# Fitting a minibinder to the aromatic edge of a lipocalin

An exposed patch of aromatic side chains poses an awkward chemical problem. A binder has to cover bulky, greasy rings while also satisfying the backbone groups and charged residues around them, which would otherwise bond to water. The target here, a lipocalin/cytosolic fatty-acid binding domain-containing protein from Campylobacterales, presents this mixture along its strands and loops.

We follow a ranked series of variants of a 64-residue minibinder, each made from the best design so far. All structures and outcomes are computed predictions, and nothing is measured in a lab.

Target sequence: MRLIIVLFFSLCIAYAKQTKTPLAVEYVNPINFSGLWYEIARTYNSFEKNCVAATVEYKLEKNNNYSVTNRCFEHEIDGKLIVYNGTVQALEKDNMAKIKSTYFWIFSKNYQIIYLDDYQTAVMGDKNMENVWIMNREPFLDEKKLKDILGMLENYMNIQEFIFTKQDKNGKYK

Starting binder: QVVDFDNPDDTPAQKKEKFRRAVNRVEQDYLQYKANGGSLEGVPPMSIEQFEEFLLFLKRFLAE

This is the structural model for those sequences.
Amino acid sequence: MRLIIVLFFSLCIAYAKQTKTPLAVEYVNPINFSGLWYEIARTYNSFEKNCVAATVEYKLEKNNNYSVTNRCFEHEIDGKLIVYNGTVQALEKDNMAKIKSTYFWIFSKNYQIIYLDDYQTAVMGDKNMENVWIMNREPFLDEKKLKDILGMLENYMNIQEFIFTKQDKNGKYK
Amino acid sequence: QVVDFDNPDDTPAQKKEKFRRAVNRVEQDYLQYKANGGSLEGVPPMSIEQFEEFLLFLKRFLAE
């Protein structure tokens, strides 16, 4: 009797953690999502280890994929400019809500847009919410809006893992 | 061709092996890039020094 109950609780815990993945938004227009985004916050990743003023720029190509350019300055604004190039493919035709990003011509991973406010603010994450970005069209985000986004994200991740990206108030990215 | 890291069935050991194979392919591309005088189809333009720095960066993860 006790052994069966223990196994059941273990399975419920594992299943509950898997069901805490947020849903992607239903639709992301490829044209409206394109262009420059400032990183407001990120979870740690090795490619951005010492990044400040990080940005991502999506350019819609003739094949309806994006070319993507990630930029940041190492350690300080106006430091060494670091640039990563890649491609982005929609997983569902004409809908950038779920995407495959390929960087360095060989490394690919799927991501999804889990929050989108009129193409001004977006949250992107992977399936396990291990890699998460808060992005905005401006290099700053309203504190109330940020608080509301963090409140939503608390349901799916440890928000203390966020690194809040230093930005230049006028948007420095080149 | 591309290495996909989004397979939910991969164990940590399988992900590490997949990464090792990807780094080996990047190293082969680096050697060809250098032999071509600093270009290779499907590889973004960068200096040979930048490409070498990128390869060394990836190899540090293999040692961890």

Substitutions always refer to the binder, which has an N-terminal loop followed by two helices.

## The strand edge and its neighbouring rings

Q: What happens with Phe5→Pro, Phe51→Ala and Leu58→Val together? Phe5, in the N-terminal loop, touches target Phe107 and pairs its backbone with target Ser108. In helix 2, Phe51 rests on target Trp105 and Leu58 on target Phe107.

A: This mutant underperforms in silico, and the model cannot place it reliably. Proline may disturb the backbone pairing, and the smaller side chains may leave rings uncovered, but their effects cannot be separated.

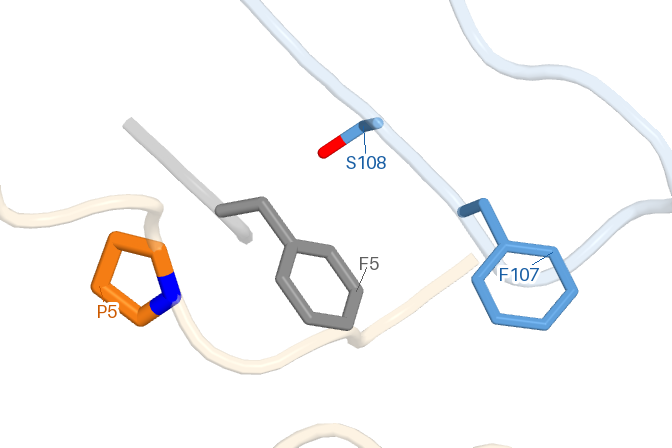
Phe5→Pro laid onto the earlier design's pose, with the old side chain gray, the new one orange, and target Phe107 and Ser108 blue. The close-ups each come from a single predicted structure, whose polar contacts are dashed; the text goes by what most predictions agree on, which may be fewer bonds.

Q: Binder Asp6, in the same loop, lies against target Asn110 and hydrogen-bonds to it. What does Asp6→Tyr do?

A: The modelled interaction gets weaker, so aspartate stays. No dependable pose emerges, though a large ring plausibly fits poorly where a short polar group meets the strand.

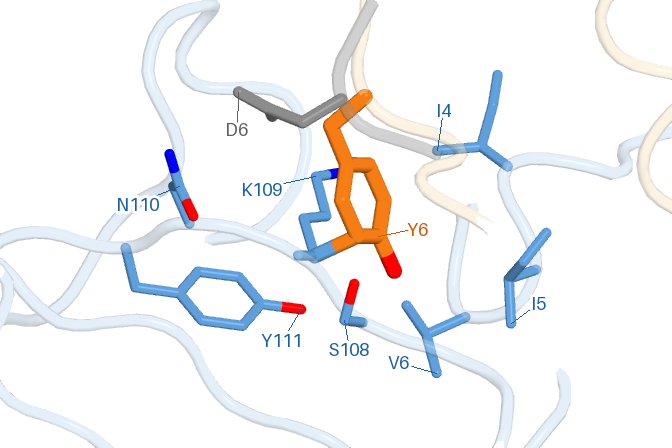
Asp6→Tyr, with target residues including Ser108, Lys109, Asn110 and Tyr111.

Q: How does Phe51→Ile fare, replacing the helix 2 ring that leans on target Trp105?

A: It performs about the same in silico and is not kept. Isoleucine only grazes Trp105, binder Met46 loses contact with that ring, and binder Val3 loses a hydrogen bond to target Ser108. The contacts do not explain why these losses cost so little.

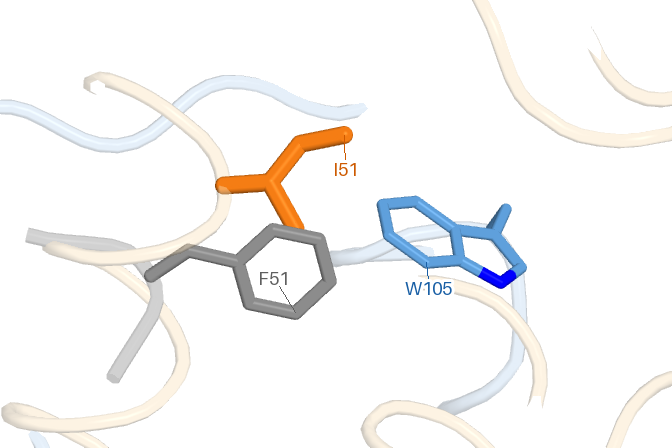
Phe51→Ile beside target Trp105.

Q: Binder Leu58 reaches from helix 2 to target Phe107. What follows from Leu58→Pro?

A: The substitution is expected to hurt, and leucine remains. The mutant's placement is uncertain. Proline lacks the backbone NH that a helix relies on, so it probably distorts helix 2.

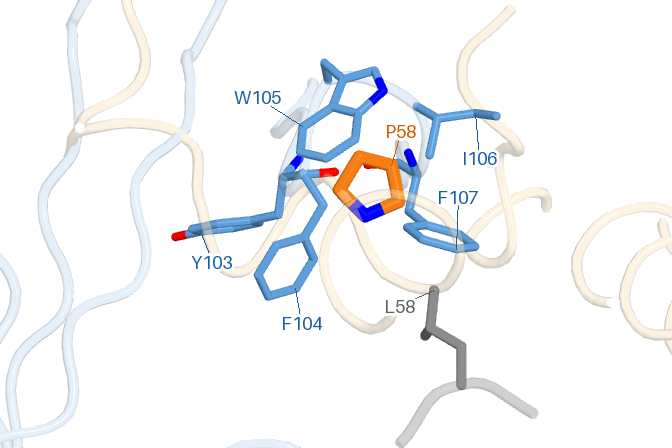
Leu58→Pro laid onto the earlier pose, near target residues Tyr103 through Phe107.

## Where helix 1 meets the hydrophobic patch

Q: Binder Ala22 sits in helix 1, against target Ile106 and Phe107. What is the effect of Ala22→Tyr?

A: The mutant underperforms in silico and is set aside. There is no trustworthy pose to inspect, but a phenol ring may be too large for a space occupied by a methyl group.

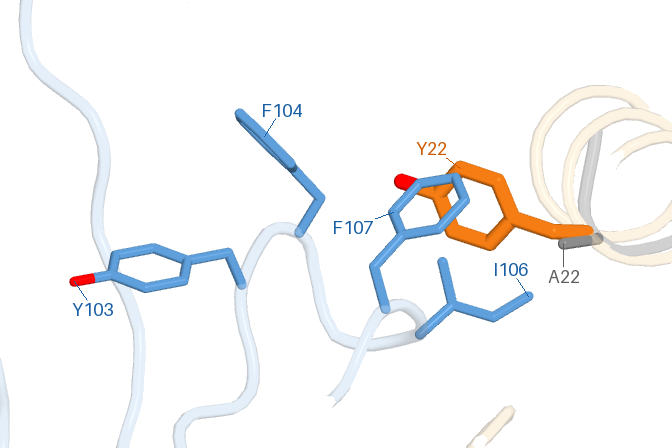
Ala22→Tyr laid onto the earlier pose, with target Tyr103, Phe104, Ile106 and Phe107.

Q: And Ala22→Gly, which removes the methyl group facing target Ile106 and Phe107?

A: The modelled interaction gets stronger, making this the best design so far. Glycine hardly reaches either residue, but contacts appear elsewhere: binder Phe19, Phe57 and Leu58 meet target Phe47, Tyr84 and Phe104, respectively. Meanwhile Leu58 leaves target Phe107, binder Asp4 loses its salt bridge to target Lys100, and binder Val3 loses a hydrogen bond to target Ser108.

Glycine usually destabilizes a helix, but here it may let the surrounding side chains settle more favorably. A tight space would also account for the tyrosine result.

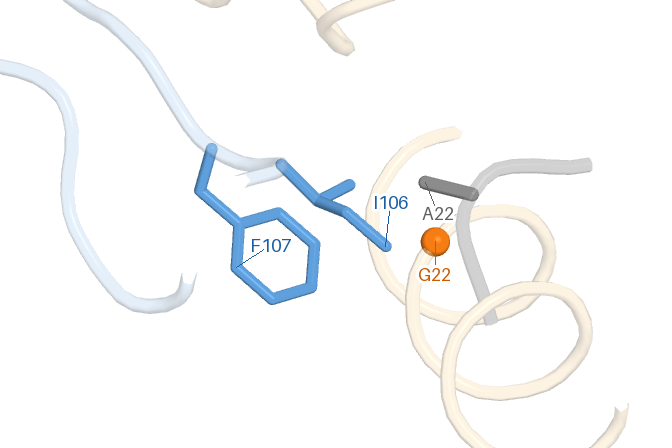
Ala22→Gly opposite target Ile106 and Phe107.

## The N-terminal loop and the polar rim

Q: What comes of combining Asp6→Tyr, Pro8→Tyr and Lys15→Ala? Asp6 now hydrogen-bonds to target Asn110 and forms a salt bridge with target Lys127. Pro8 touches that same lysine, and Lys15, in helix 1, pairs with target Glu130.

A: This mutant underperforms by a wide margin in silico and is dropped. Its pose is unresolved. Losing charged partners while crowding the loop with rings could be responsible, though no single substitution can take the blame.

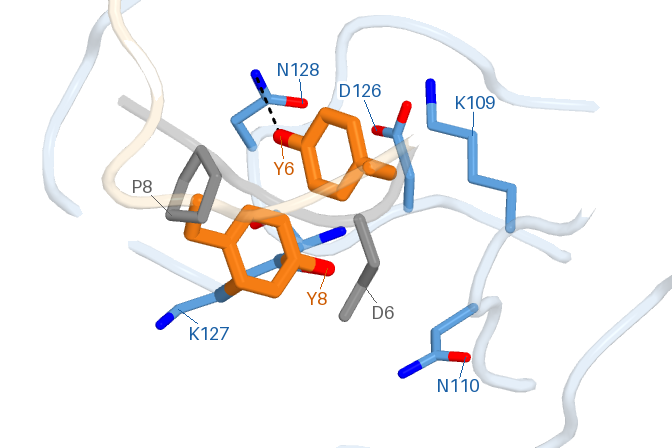
Asp6→Tyr and Pro8→Tyr, with target Lys109, Asn110, Asp126, Lys127 and Asn128.

Q: Binder Phe5 lies against target Phe107 and Lys109, with its backbone bonded to target Ser108. What does Phe5→Met change?

A: The modelled interaction holds roughly steady, so phenylalanine stays. Methionine preserves the Phe107 contact and backbone pairing, while packing on Lys109 gives way to a backbone hydrogen bond. Neighbouring loop contacts also shift. A flexible hydrophobic chain seems an adequate stand-in for the ring.

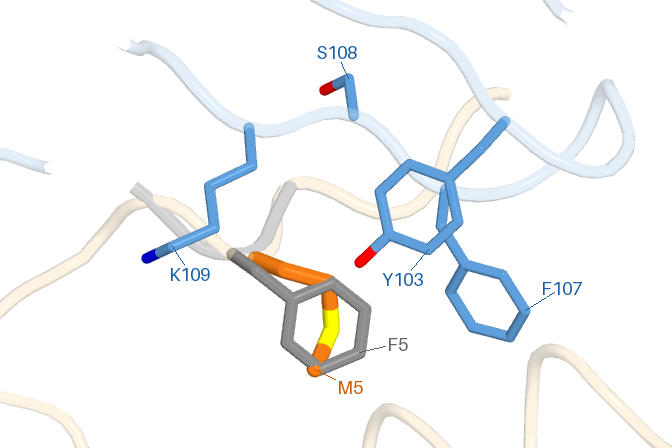
Phe5→Met with target Tyr103, Phe107, Ser108 and Lys109.

Q: How about Val3→Tyr, Phe5→Thr and Lys15→Asp? Val3 touches target Ile106 and pairs with the target backbone at Ile106 and Ser108. Phe5 extends that pairing and covers target Phe107 and Lys109, while Lys15 bridges to target Glu130.

A: Together they are expected to hurt badly, and none is carried forward. The model finds no convincing arrangement. Aspartate could repel Glu130, and the loop substitutions could upset the strand pairing, but their shares are unknown.

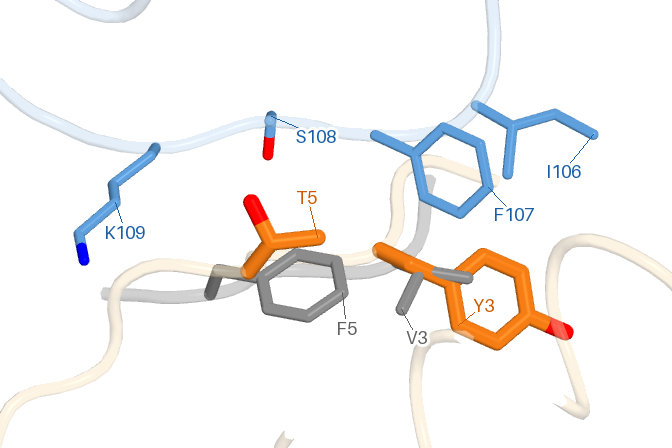
Phe5→Thr and Val3→Tyr laid onto the earlier pose, along target Ile106 through Lys109.

Q: What does Asp6→Ser do to the loop position that bonds with target Asn110 and Lys127?

A: It outperforms the best design so far in silico and takes its place. Serine gives up the salt bridge but still nestles against Asn110 and hydrogen-bonds to its backbone. Binder Pro8 gains a backbone hydrogen bond to target Asn128, and binder Leu58 regains target Phe107. Given the tyrosine result, small size and polarity appear to matter more here than charge.

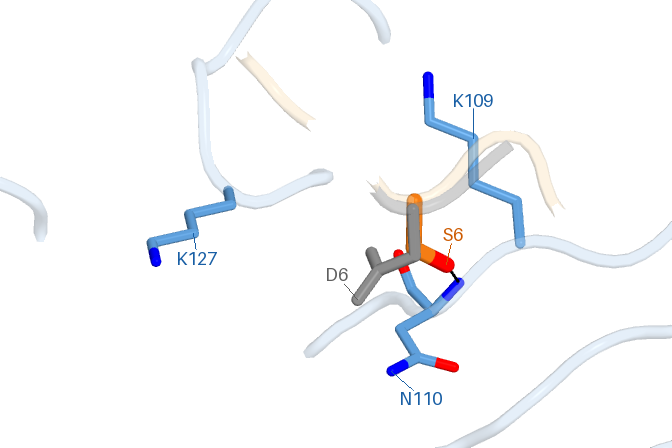
Asp6→Ser near target Lys109, Asn110 and Lys127.

## Helix 2 and the aromatic surface

Q: Binder Phe54, in helix 2, spans target Phe104 and Trp105. How does Phe54→Ile compare?

A: The modelled interaction gets much stronger, and isoleucine is carried forward. It keeps the Phe104 contact and lets go of Trp105, while binder Phe57 now reaches Phe104 too. The more compact side chain may allow the helix to sit better against the target's rings, although the contact changes are modest for so large an effect.

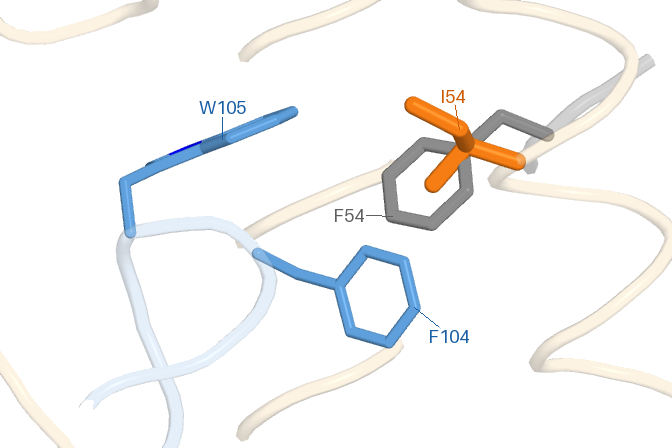
Phe54→Ile beside target Phe104 and Trp105.

Q: What is the result of Val2→Thr, Phe57→Val and Phe61→Ile? Val2, in the N-terminal loop, touches target Ile106 and Ser108. In helix 2, Phe57 contacts target Phe47, Ile82, Tyr84 and Phe104, and Phe61 covers target Ser46 and Phe47.

A: The combination is expected to help, and becomes the best design so far. Thr2 stays on Ile106 and adds a hydrogen bond to Ser108. Val57 merely brushes Tyr84, Ile61 retains its predecessor's partners, and binder Arg60 loses a salt bridge to target Glu74. Threonine offers valine's shape with a hydroxyl, which may suit this partly polar spot, but the gain belongs to the whole set.

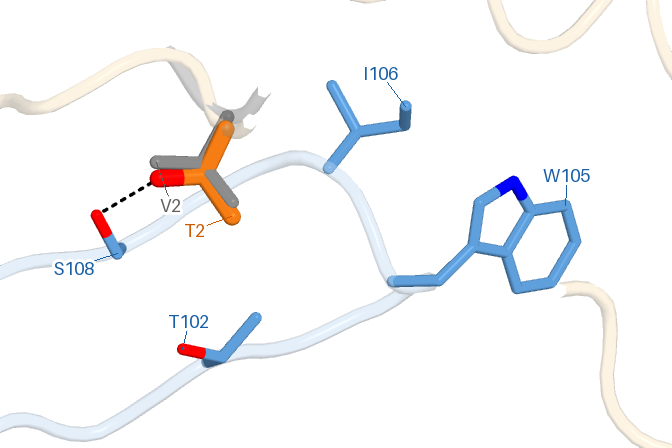
Val2→Thr with target Thr102, Trp105, Ile106 and Ser108.

## Around the borders of the patch

Q: Binder Asp29, in helix 1, hydrogen-bonds to target Trp105. Does Asp29→Asn make a difference?

A: The two designs are about level in silico, and aspartate is retained. Asparagine keeps the bond, presumably because either side chain can offer an oxygen to the tryptophan's ring NH. Elsewhere, binder Ser6 loses a hydrogen bond to target Asn110, and binder Arg25 slips off target Ile106.

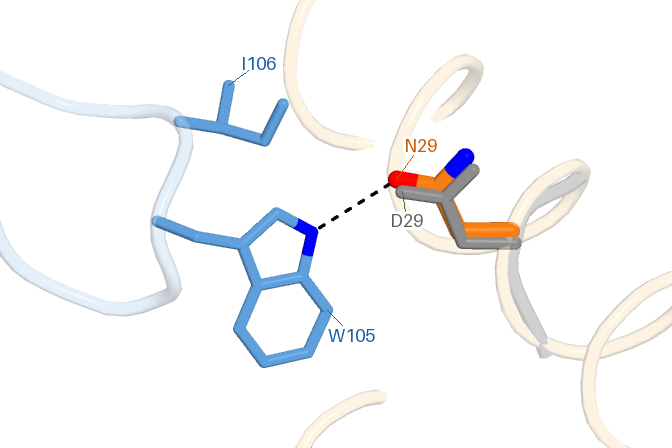
Asp29→Asn near target Trp105 and Ile106.

Q: At the binder's C-terminus, Glu64 hydrogen-bonds to target Ser46 and forms a salt bridge with target Lys49. What happens with Glu64→Ala?

A: It is expected neither to help nor to hurt appreciably, so glutamate stays. Alanine makes no lasting contact, while binder Thr2 gains packing against target Ser108. Polar bonds at a mobile chain end may be worth little because water competes for them.

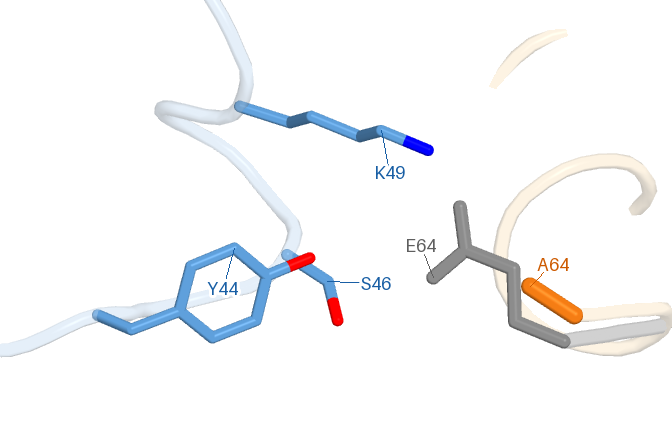
Glu64→Ala with target Tyr44, Ser46 and Lys49.

Q: How does Phe5→Met behave in this newer background, where Phe5 still touches target Phe107 and Lys109 and pairs with target Ser108?

A: Again the modelled interaction is largely unchanged, and methionine is not adopted. It reproduces those contacts. Binder Thr2 gains packing on Ser108, and binder Ser6 loses a hydrogen bond to target Asn110. Aromaticity appears optional at this position.

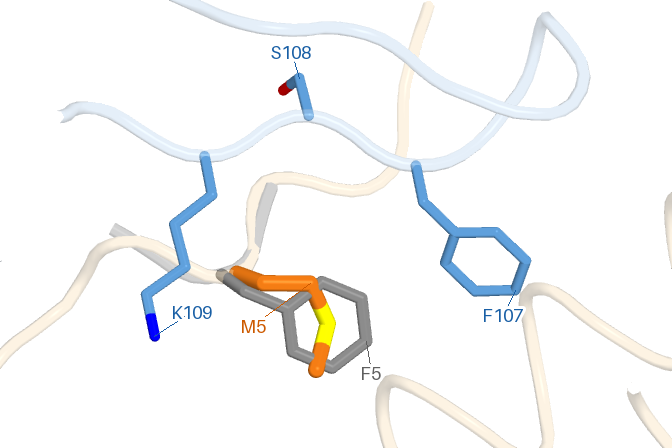
Phe5→Met alongside target Phe107, Ser108 and Lys109.

Q: Binder Val23, in helix 1, only skims target Phe107. What about Val23→Gln?

A: In silico it is roughly a tie, leaving valine in place. Glutamine also makes only glancing contact, which suggests a peripheral position. Binder Thr2, Ile54 and Arg60 pick up contacts with target Ser108, Trp105 and Ser46, respectively, while binder Leu58 loses target Phe47.

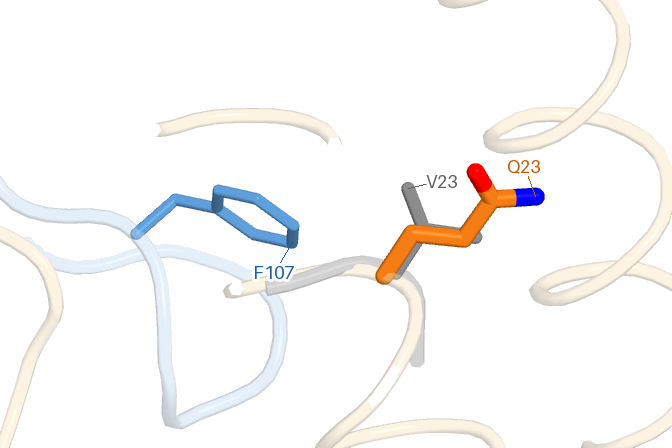
Val23→Gln near target Phe107.

## The whole interface

The best design overall carries Val2→Thr, Asp6→Ser, Ala22→Gly, Phe54→Ile, Phe57→Val and Phe61→Ile. It far outperforms the start in silico, and its interface is confidently predicted.

Final binder: QTVDFSNPDDTPAQKKEKFRRGVNRVEQDYLQYKANGGSLEGVPPMSIEQFEEILLVLKRILAE

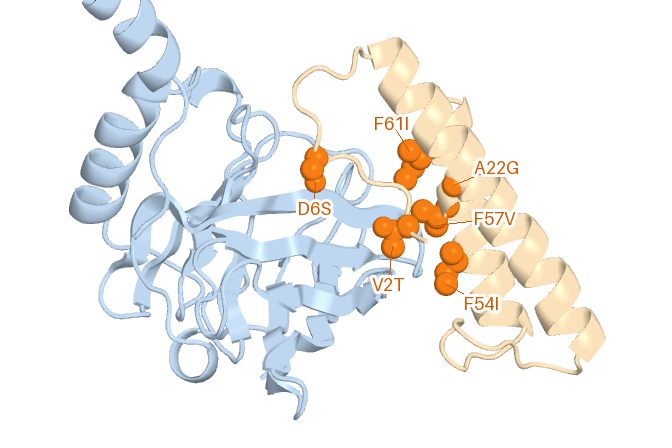
The final complex, with the target pale blue, the binder pale orange, and side chains that differ from the start as orange spheres.

The predictions favor a binder that pairs with the target's strand and surrounds the adjoining rings with hydrophobic side chains. Binder Val3 and Phe5 supply the backbone pairing, with methionine serving about equally at position 5. Binder Phe19, Ile54, Leu58 and Ile61 between them cover target Phe47, Phe104 and Phe107. Binder Val26, Val43, Pro44, Met46 and Phe51 enclose target Trp105, whose hydrogen bond can go to aspartate or asparagine at position 29.

Modest size is favored at several binder positions: glycine at 22, a small polar serine at 6, and especially isoleucine over phenylalanine at 54. Thr2, Val57 and Ile61 are supported only as a group. The charge at 64 looks dispensable, whereas Lys15 is prudent to keep, although it is replaced only alongside other substitutions. The predictions argue against tyrosine at 6 or 22, proline at 58 in helix 2, and combined changes that put the strand-pairing loop and its neighbouring contacts at risk.